The target was a nuclear transport factor 2 family protein from Actinomycetes, possibly a single domain of it: MFRMTQYPAPADVAVRFIKAWGSQDMDAVAGLLAEDVTFESPRMKVHGAESTLATLGEFSQVVTGIDVLAVLGDDRQAMIMYDMATGPFGTLRVVDHLIVENGKIKADSIVFDTYELRKAQEG

The starting design was a 92-residue minibinder: DDDFDDDERPYAPAFLIFIGPGGPGKPFRASRRERRNARYAVEVTSRFKNARGREISFEFRAYTSDPREARFARRAARAHARRLRRAARRRR

The site on the target comprised a strand and its flanking loops from S41 to G48, a helical stretch from A49 to V62, and nearby hydrophobic residues including M84, F89, L92, F112 and L117. Target E35, E50 and E58 supplied negative charge. All structures and outcomes described here were computed, and none was measured.

The first mutant was P13→L, in the binder's first helix, and its predicted effect was strongly positive. The starting design had no reliable placement on the target, whereas L13 settled against target M44, T55, E58 and F59. Leucine probably helped both by covering this largely nonpolar patch and by restoring the backbone NH that proline denies a helix. This mutant became the parent sequence.

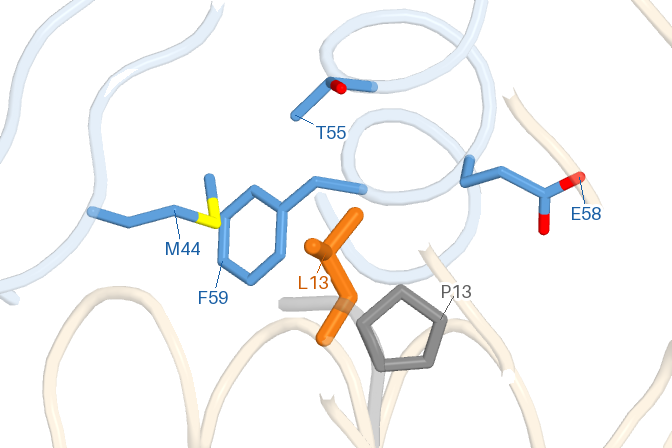
P13→L beside target M44, T55, E58 and F59, with the old side chain gray, the new one orange and target residues blue. In every panel, a dashed line is a polar contact in that particular model; some don't hold up in repeat predictions, and the text doesn't count them.

I19→Y + E55→D left predicted binding essentially unchanged, and the parent sequence was kept. Binder loop position 19 retained its backbone hydrogen bond to target R43 but lost its packing against target F89 and L117, and binder F18 also left L117. Position 55, in the binder's second strand, only grazed target H47 with either acid. The lost packing carried no evident net cost.

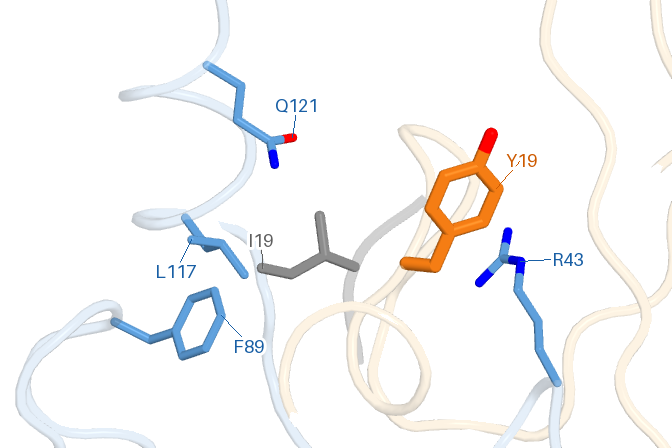
I19→Y with target R43, F89, L117 and Q121.

With F28→D, in a binder loop, predicted binding was much weaker. The phenylalanine had lain against target R43, M44 and K45, and the mutant could not be placed reliably. Aspartate might seem suited to two basic neighbors, but their aliphatic stems and the methionine apparently favored a broad nonpolar ring.

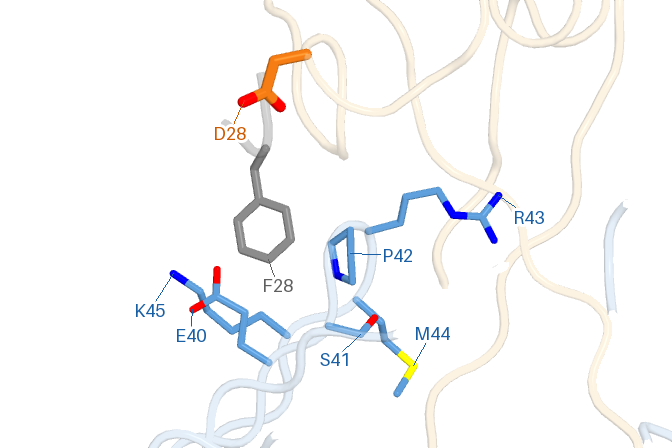
F28→D overlaid on the parent pose, along target E40 to K45.

F28→R, at the same position, had a large negative predicted effect. The ring's packing against target R43 to K45 again gave way to an uncertain pose. Since neither charge was tolerated, loss of the hydrophobic ring was the likelier common cause.

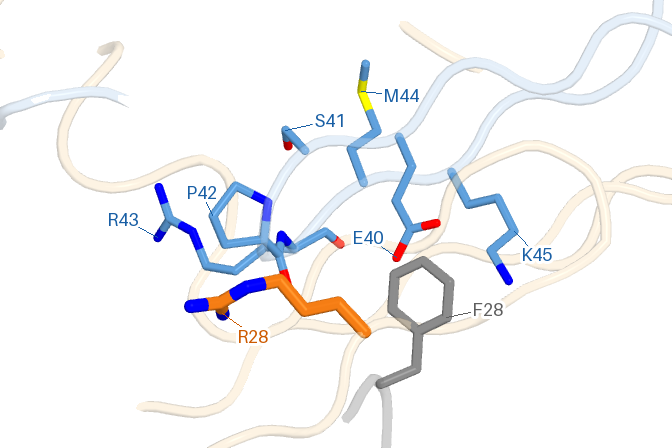
F28→R overlaid on the parent pose, along target E40 to K45.

I56→R + S57→W, in the binder's second strand, made predicted binding far weaker. I56 had rested on target H47 and G48, while S57 shared a backbone hydrogen bond with that histidine. No dependable arrangement remained. Two bulky residues may have disturbed the strand pairing, though neither could be blamed individually.

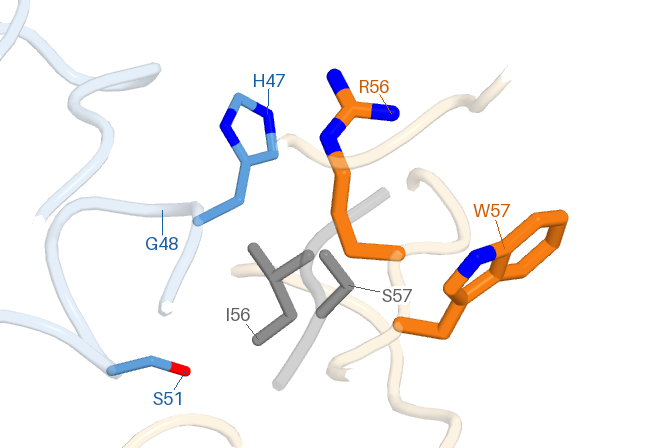
I56→R + S57→W overlaid on the parent pose, near target H47, G48 and S51.

For R54→N + S57→P, the predicted effect was sharply negative, with no convincing pose. In the parent sequence, R54 touched target E35 and S57 paired with target H47. Proline cannot donate a backbone hydrogen bond and fits poorly within a strand, making it a plausible cause, but losing the arginine may also have mattered.

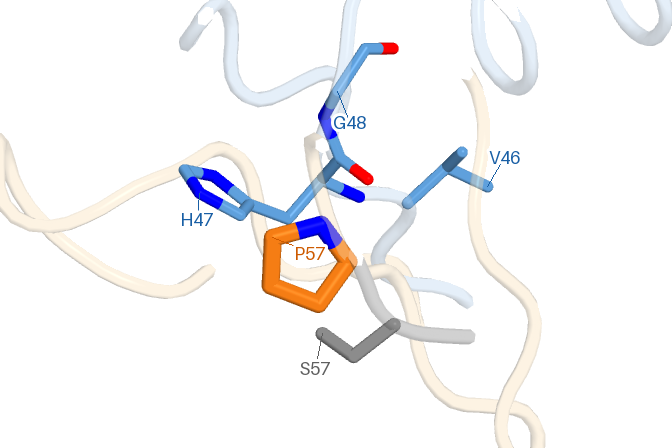
S57→P overlaid on the parent pose, beside target V46, H47 and G48.

S57→L + E59→Q gave much weaker predicted binding. These binder strand residues had paired with target H47 and K45, respectively, and the mutant had no well-defined position on the target. Both bonds used main-chain atoms that the new residues also possess, so the contacts did not explain the result.

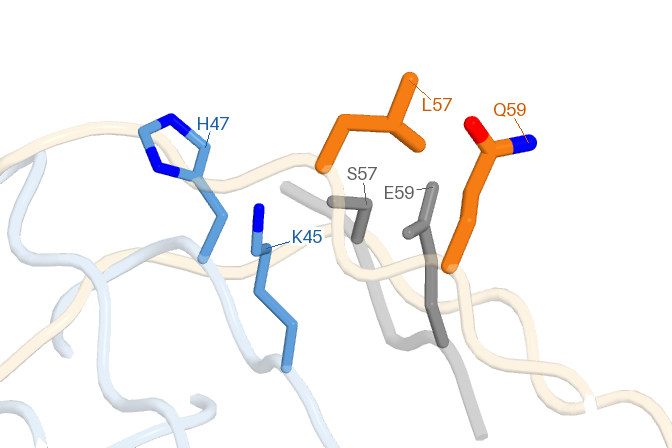
S57→L + E59→Q overlaid on the parent pose, with target K45 and H47.

The next mutant, R61→H + L84→A, was predicted to bind far more weakly and could not be docked with confidence. Binder R61 had extended the backbone pairing to target R43, and L84, in the third helix, had leaned on target S51. Either a disturbed strand end or a gap left by alanine could have been responsible.

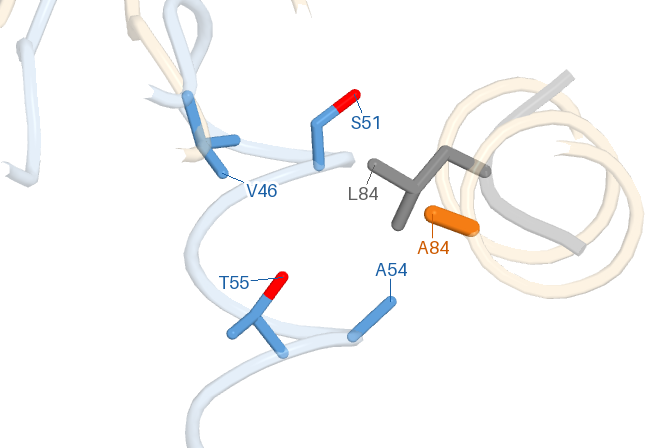
L84→A overlaid on the parent pose, near target V46, S51, A54 and T55.

F58→R, in the binder's second strand, had a strongly negative predicted effect. The ring had covered target M44 and V46, and with arginine no credible pose emerged. Placing a charge against these nonpolar side chains probably carried a desolvation cost, in addition to removing the aromatic packing.

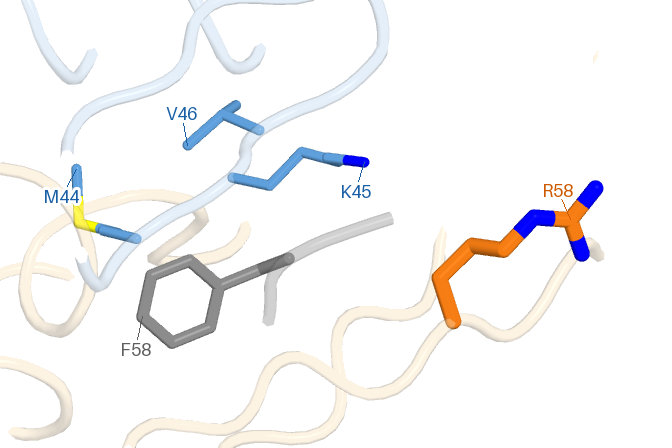
F58→R overlaid on the parent pose, with target M44, K45 and V46.

Predicted binding was weaker after L16→W in the binder's first helix. Leucine had contacted target M44, whereas tryptophan met target F89. Binder L13, A14 and F18 lost their respective contacts with target F59, F89 and L117, although binder H80 gained packing on target M44 and a hydrogen bond to target E58. The larger ring seemed to shift the helix out of its seat.

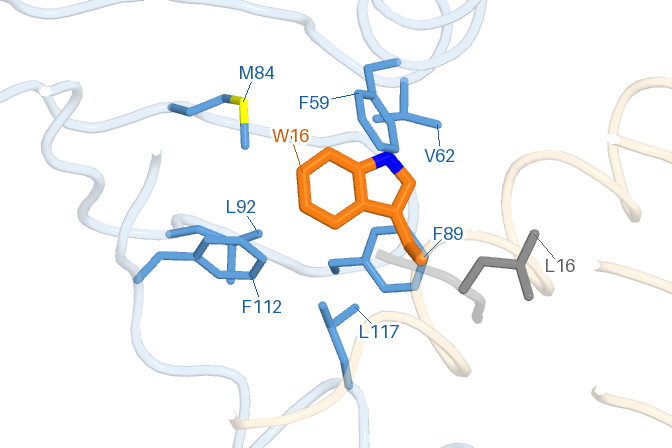
L16→W in the mutant's pose, among target F59, V62, M84, F89, L92, F112 and L117.

H80→A, in the binder's third helix, weakened predicted binding greatly. Histidine had both packed against and hydrogen-bonded to target T55. An alanine side chain offers little reach and no hydrogen bond, and the loss of a reliable pose suggested that H80 helped anchor this helix.

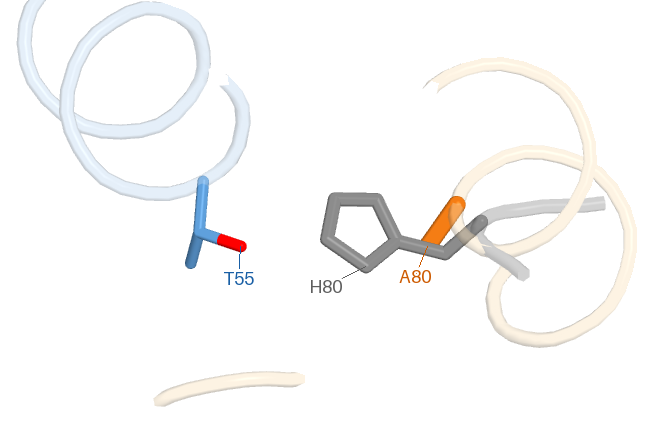
H80→A next to target T55.

P21→F, in a binder loop, had a positive predicted effect. Proline had only brushed target R43, and phenylalanine made no consistent target contact, but binder I17 gained a backbone-to-backbone hydrogen bond with R43. The benefit may have been indirect, with removal of proline letting the nearby backbone adjust. The substitution joined P13→L in the parent sequence.

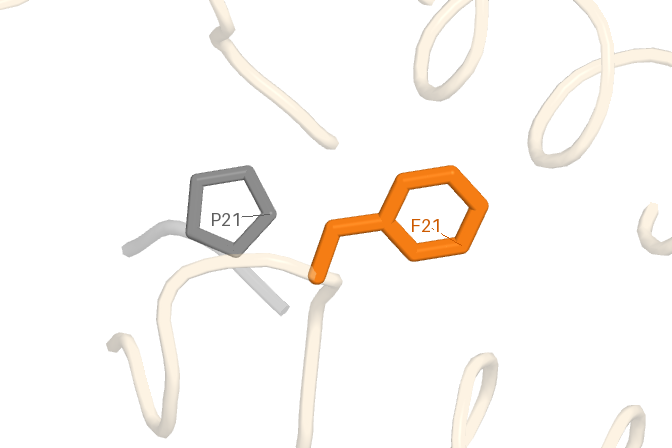
P21→F in the mutant's pose, with no target residue near enough to be drawn.

With R29→L + I56→E, predicted binding was stronger. Binder loop position 29 had no persistent target contact before or after. E56 kept the isoleucine's contact with target G48, added packing on target E50, and hydrogen-bonded to the backbone of target E50 and S51 and to the S51 side chain. Exposed NH groups at the start of a helix suit a carboxylate, so helix capping was a plausible explanation, although neither substitution was tested alone.

Elsewhere, binder L13, A14 and F18 gained contacts with target M44, V62 and M84, respectively, while binder F15 lost its backbone bond to target R43 and binder I17 let go of target S41. Both substitutions were carried into the parent sequence.

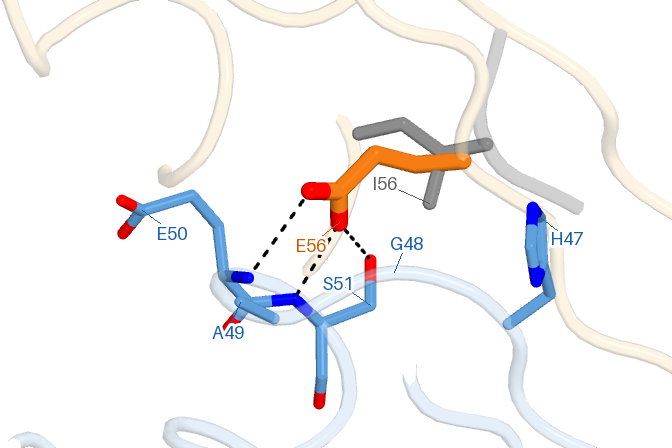
I56→E beside target H47, G48, A49, E50 and S51.

The predicted effect of R52→Y was neutral, and it was not retained. This binder loop residue traded a salt bridge with target E35 for a glancing contact with target E50, suggesting that the bridge contributed little.

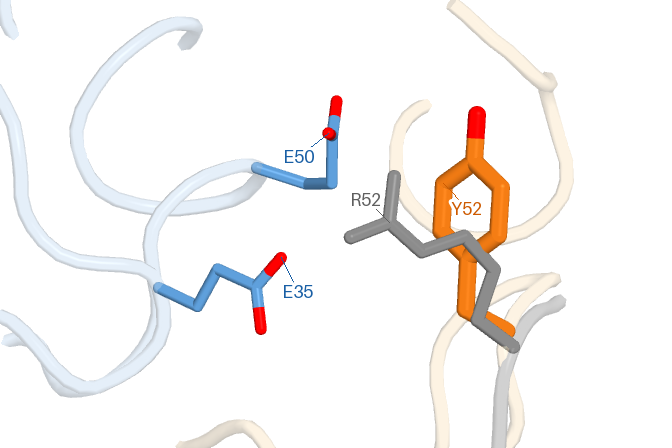
R52→Y with target E35 and E50.

E55→H, in the binder's second strand, made no appreciable difference to predicted binding. Glutamate had skimmed target H47 and G48, and histidine skimmed only H47, so there was little interaction to lose.

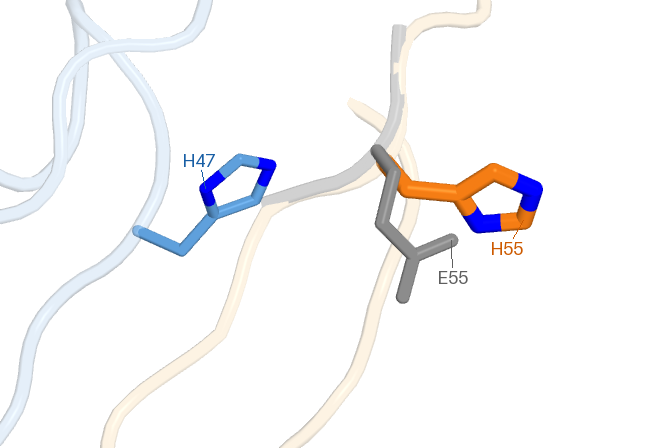
E55→H near target H47.

E55→N left predicted binding about level with the parent sequence, which again stayed in place. Asparagine kept the same faint contacts with target H47 and G48. The tolerance of several polar side chains fitted a peripheral role for binder position 55.

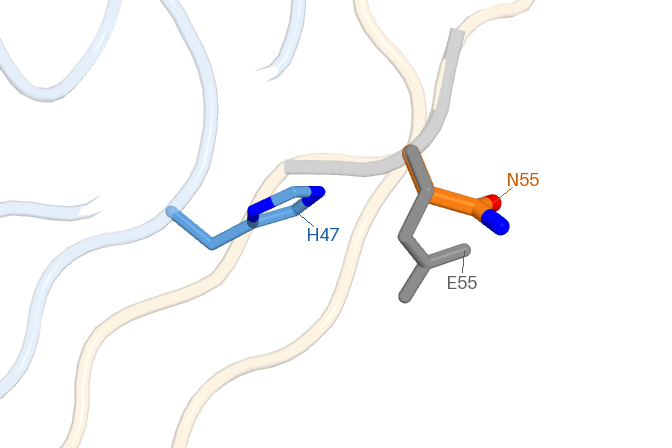
E55→N near target H47.

R83→H + L84→F, in the binder's third helix, had a large negative predicted effect. The salt bridge from R83 to target E58 dwindled to a marginal touch, while F84 kept contact with target S51 and also reached A54. Binder F60 lost target M44, binder N50 met target E50, and binder E56 came close to that same acid. The lost bridge, added bulk and charge repulsion could each have contributed.

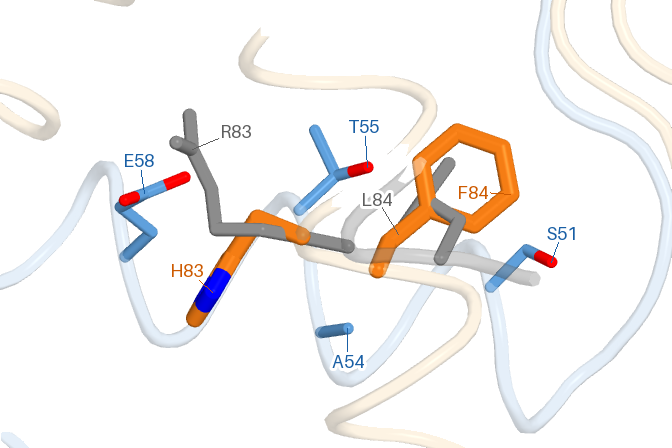
R83→H + L84→F with target S51, A54, T55 and E58.

After R9→N, in the binder's first helix, predicted binding was about the same, and the substitution was not kept. The salt bridge to target E58 disappeared, as did contacts from binder P10, P27 and F60 to target Q61, P42 and M44, respectively. A new hydrogen bond from binder H80 to target E58 and packing of binder F18 on target F89 may have compensated.

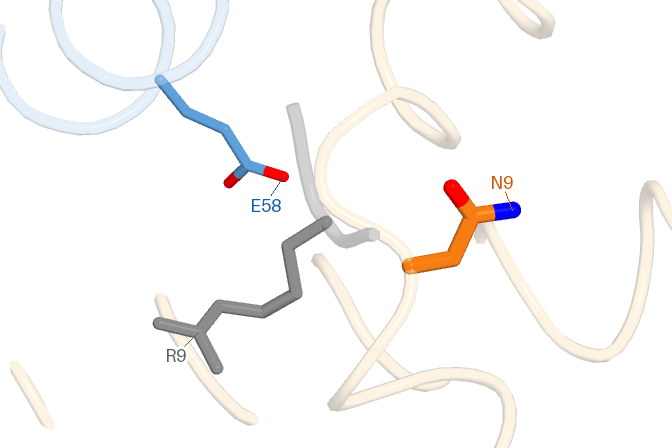
R9→N beside target E58.

The best design overall carried P13→L + P21→F + R29→L + I56→E, with a confidently modelled interface and far stronger predicted binding than the start: DDDFDDDERPYALAFLIFIGFGGPGKPFLASRRERRNARYAVEVTSRFKNARGREESFEFRAYTSDPREARFARRAARAHARRLRRAARRRR

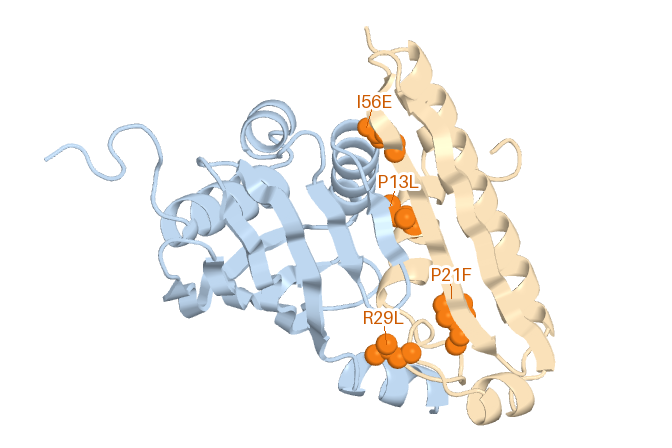
The whole final complex, with the target pale blue, the binder pale orange and the side chains that differ from the start as orange spheres.

Taken together, the predictions favored a hydrophobic first helix on the binder, with leucine at 13 and residues A14 to F18 covering target M44, F59, V62, M84, F89, L92 and F112. They also favored phenylalanine at binder positions 28 and 58, both against target M44, and a strand whose residues 57, 59 and 61 paired with the backbone of target H47, K45 and R43. Among the binder's polar contacts, H80 at target T55 had the clearest support. Glutamate at 56, near target E50 and S51, was favored together with leucine at 29, and the R83 and L84 pair was best left facing target E58 and S51. Phenylalanine was preferred to proline at binder position 21 and lay against target R43 in the final model.

The predictions argued against proline at binder position 13, charge at 28 or 58, tryptophan at 16 and alanine at 80, and against every tested pair that replaced S57 or L84. Binder positions 9, 52 and 55 tolerated the substitutions tried, without predicted gain.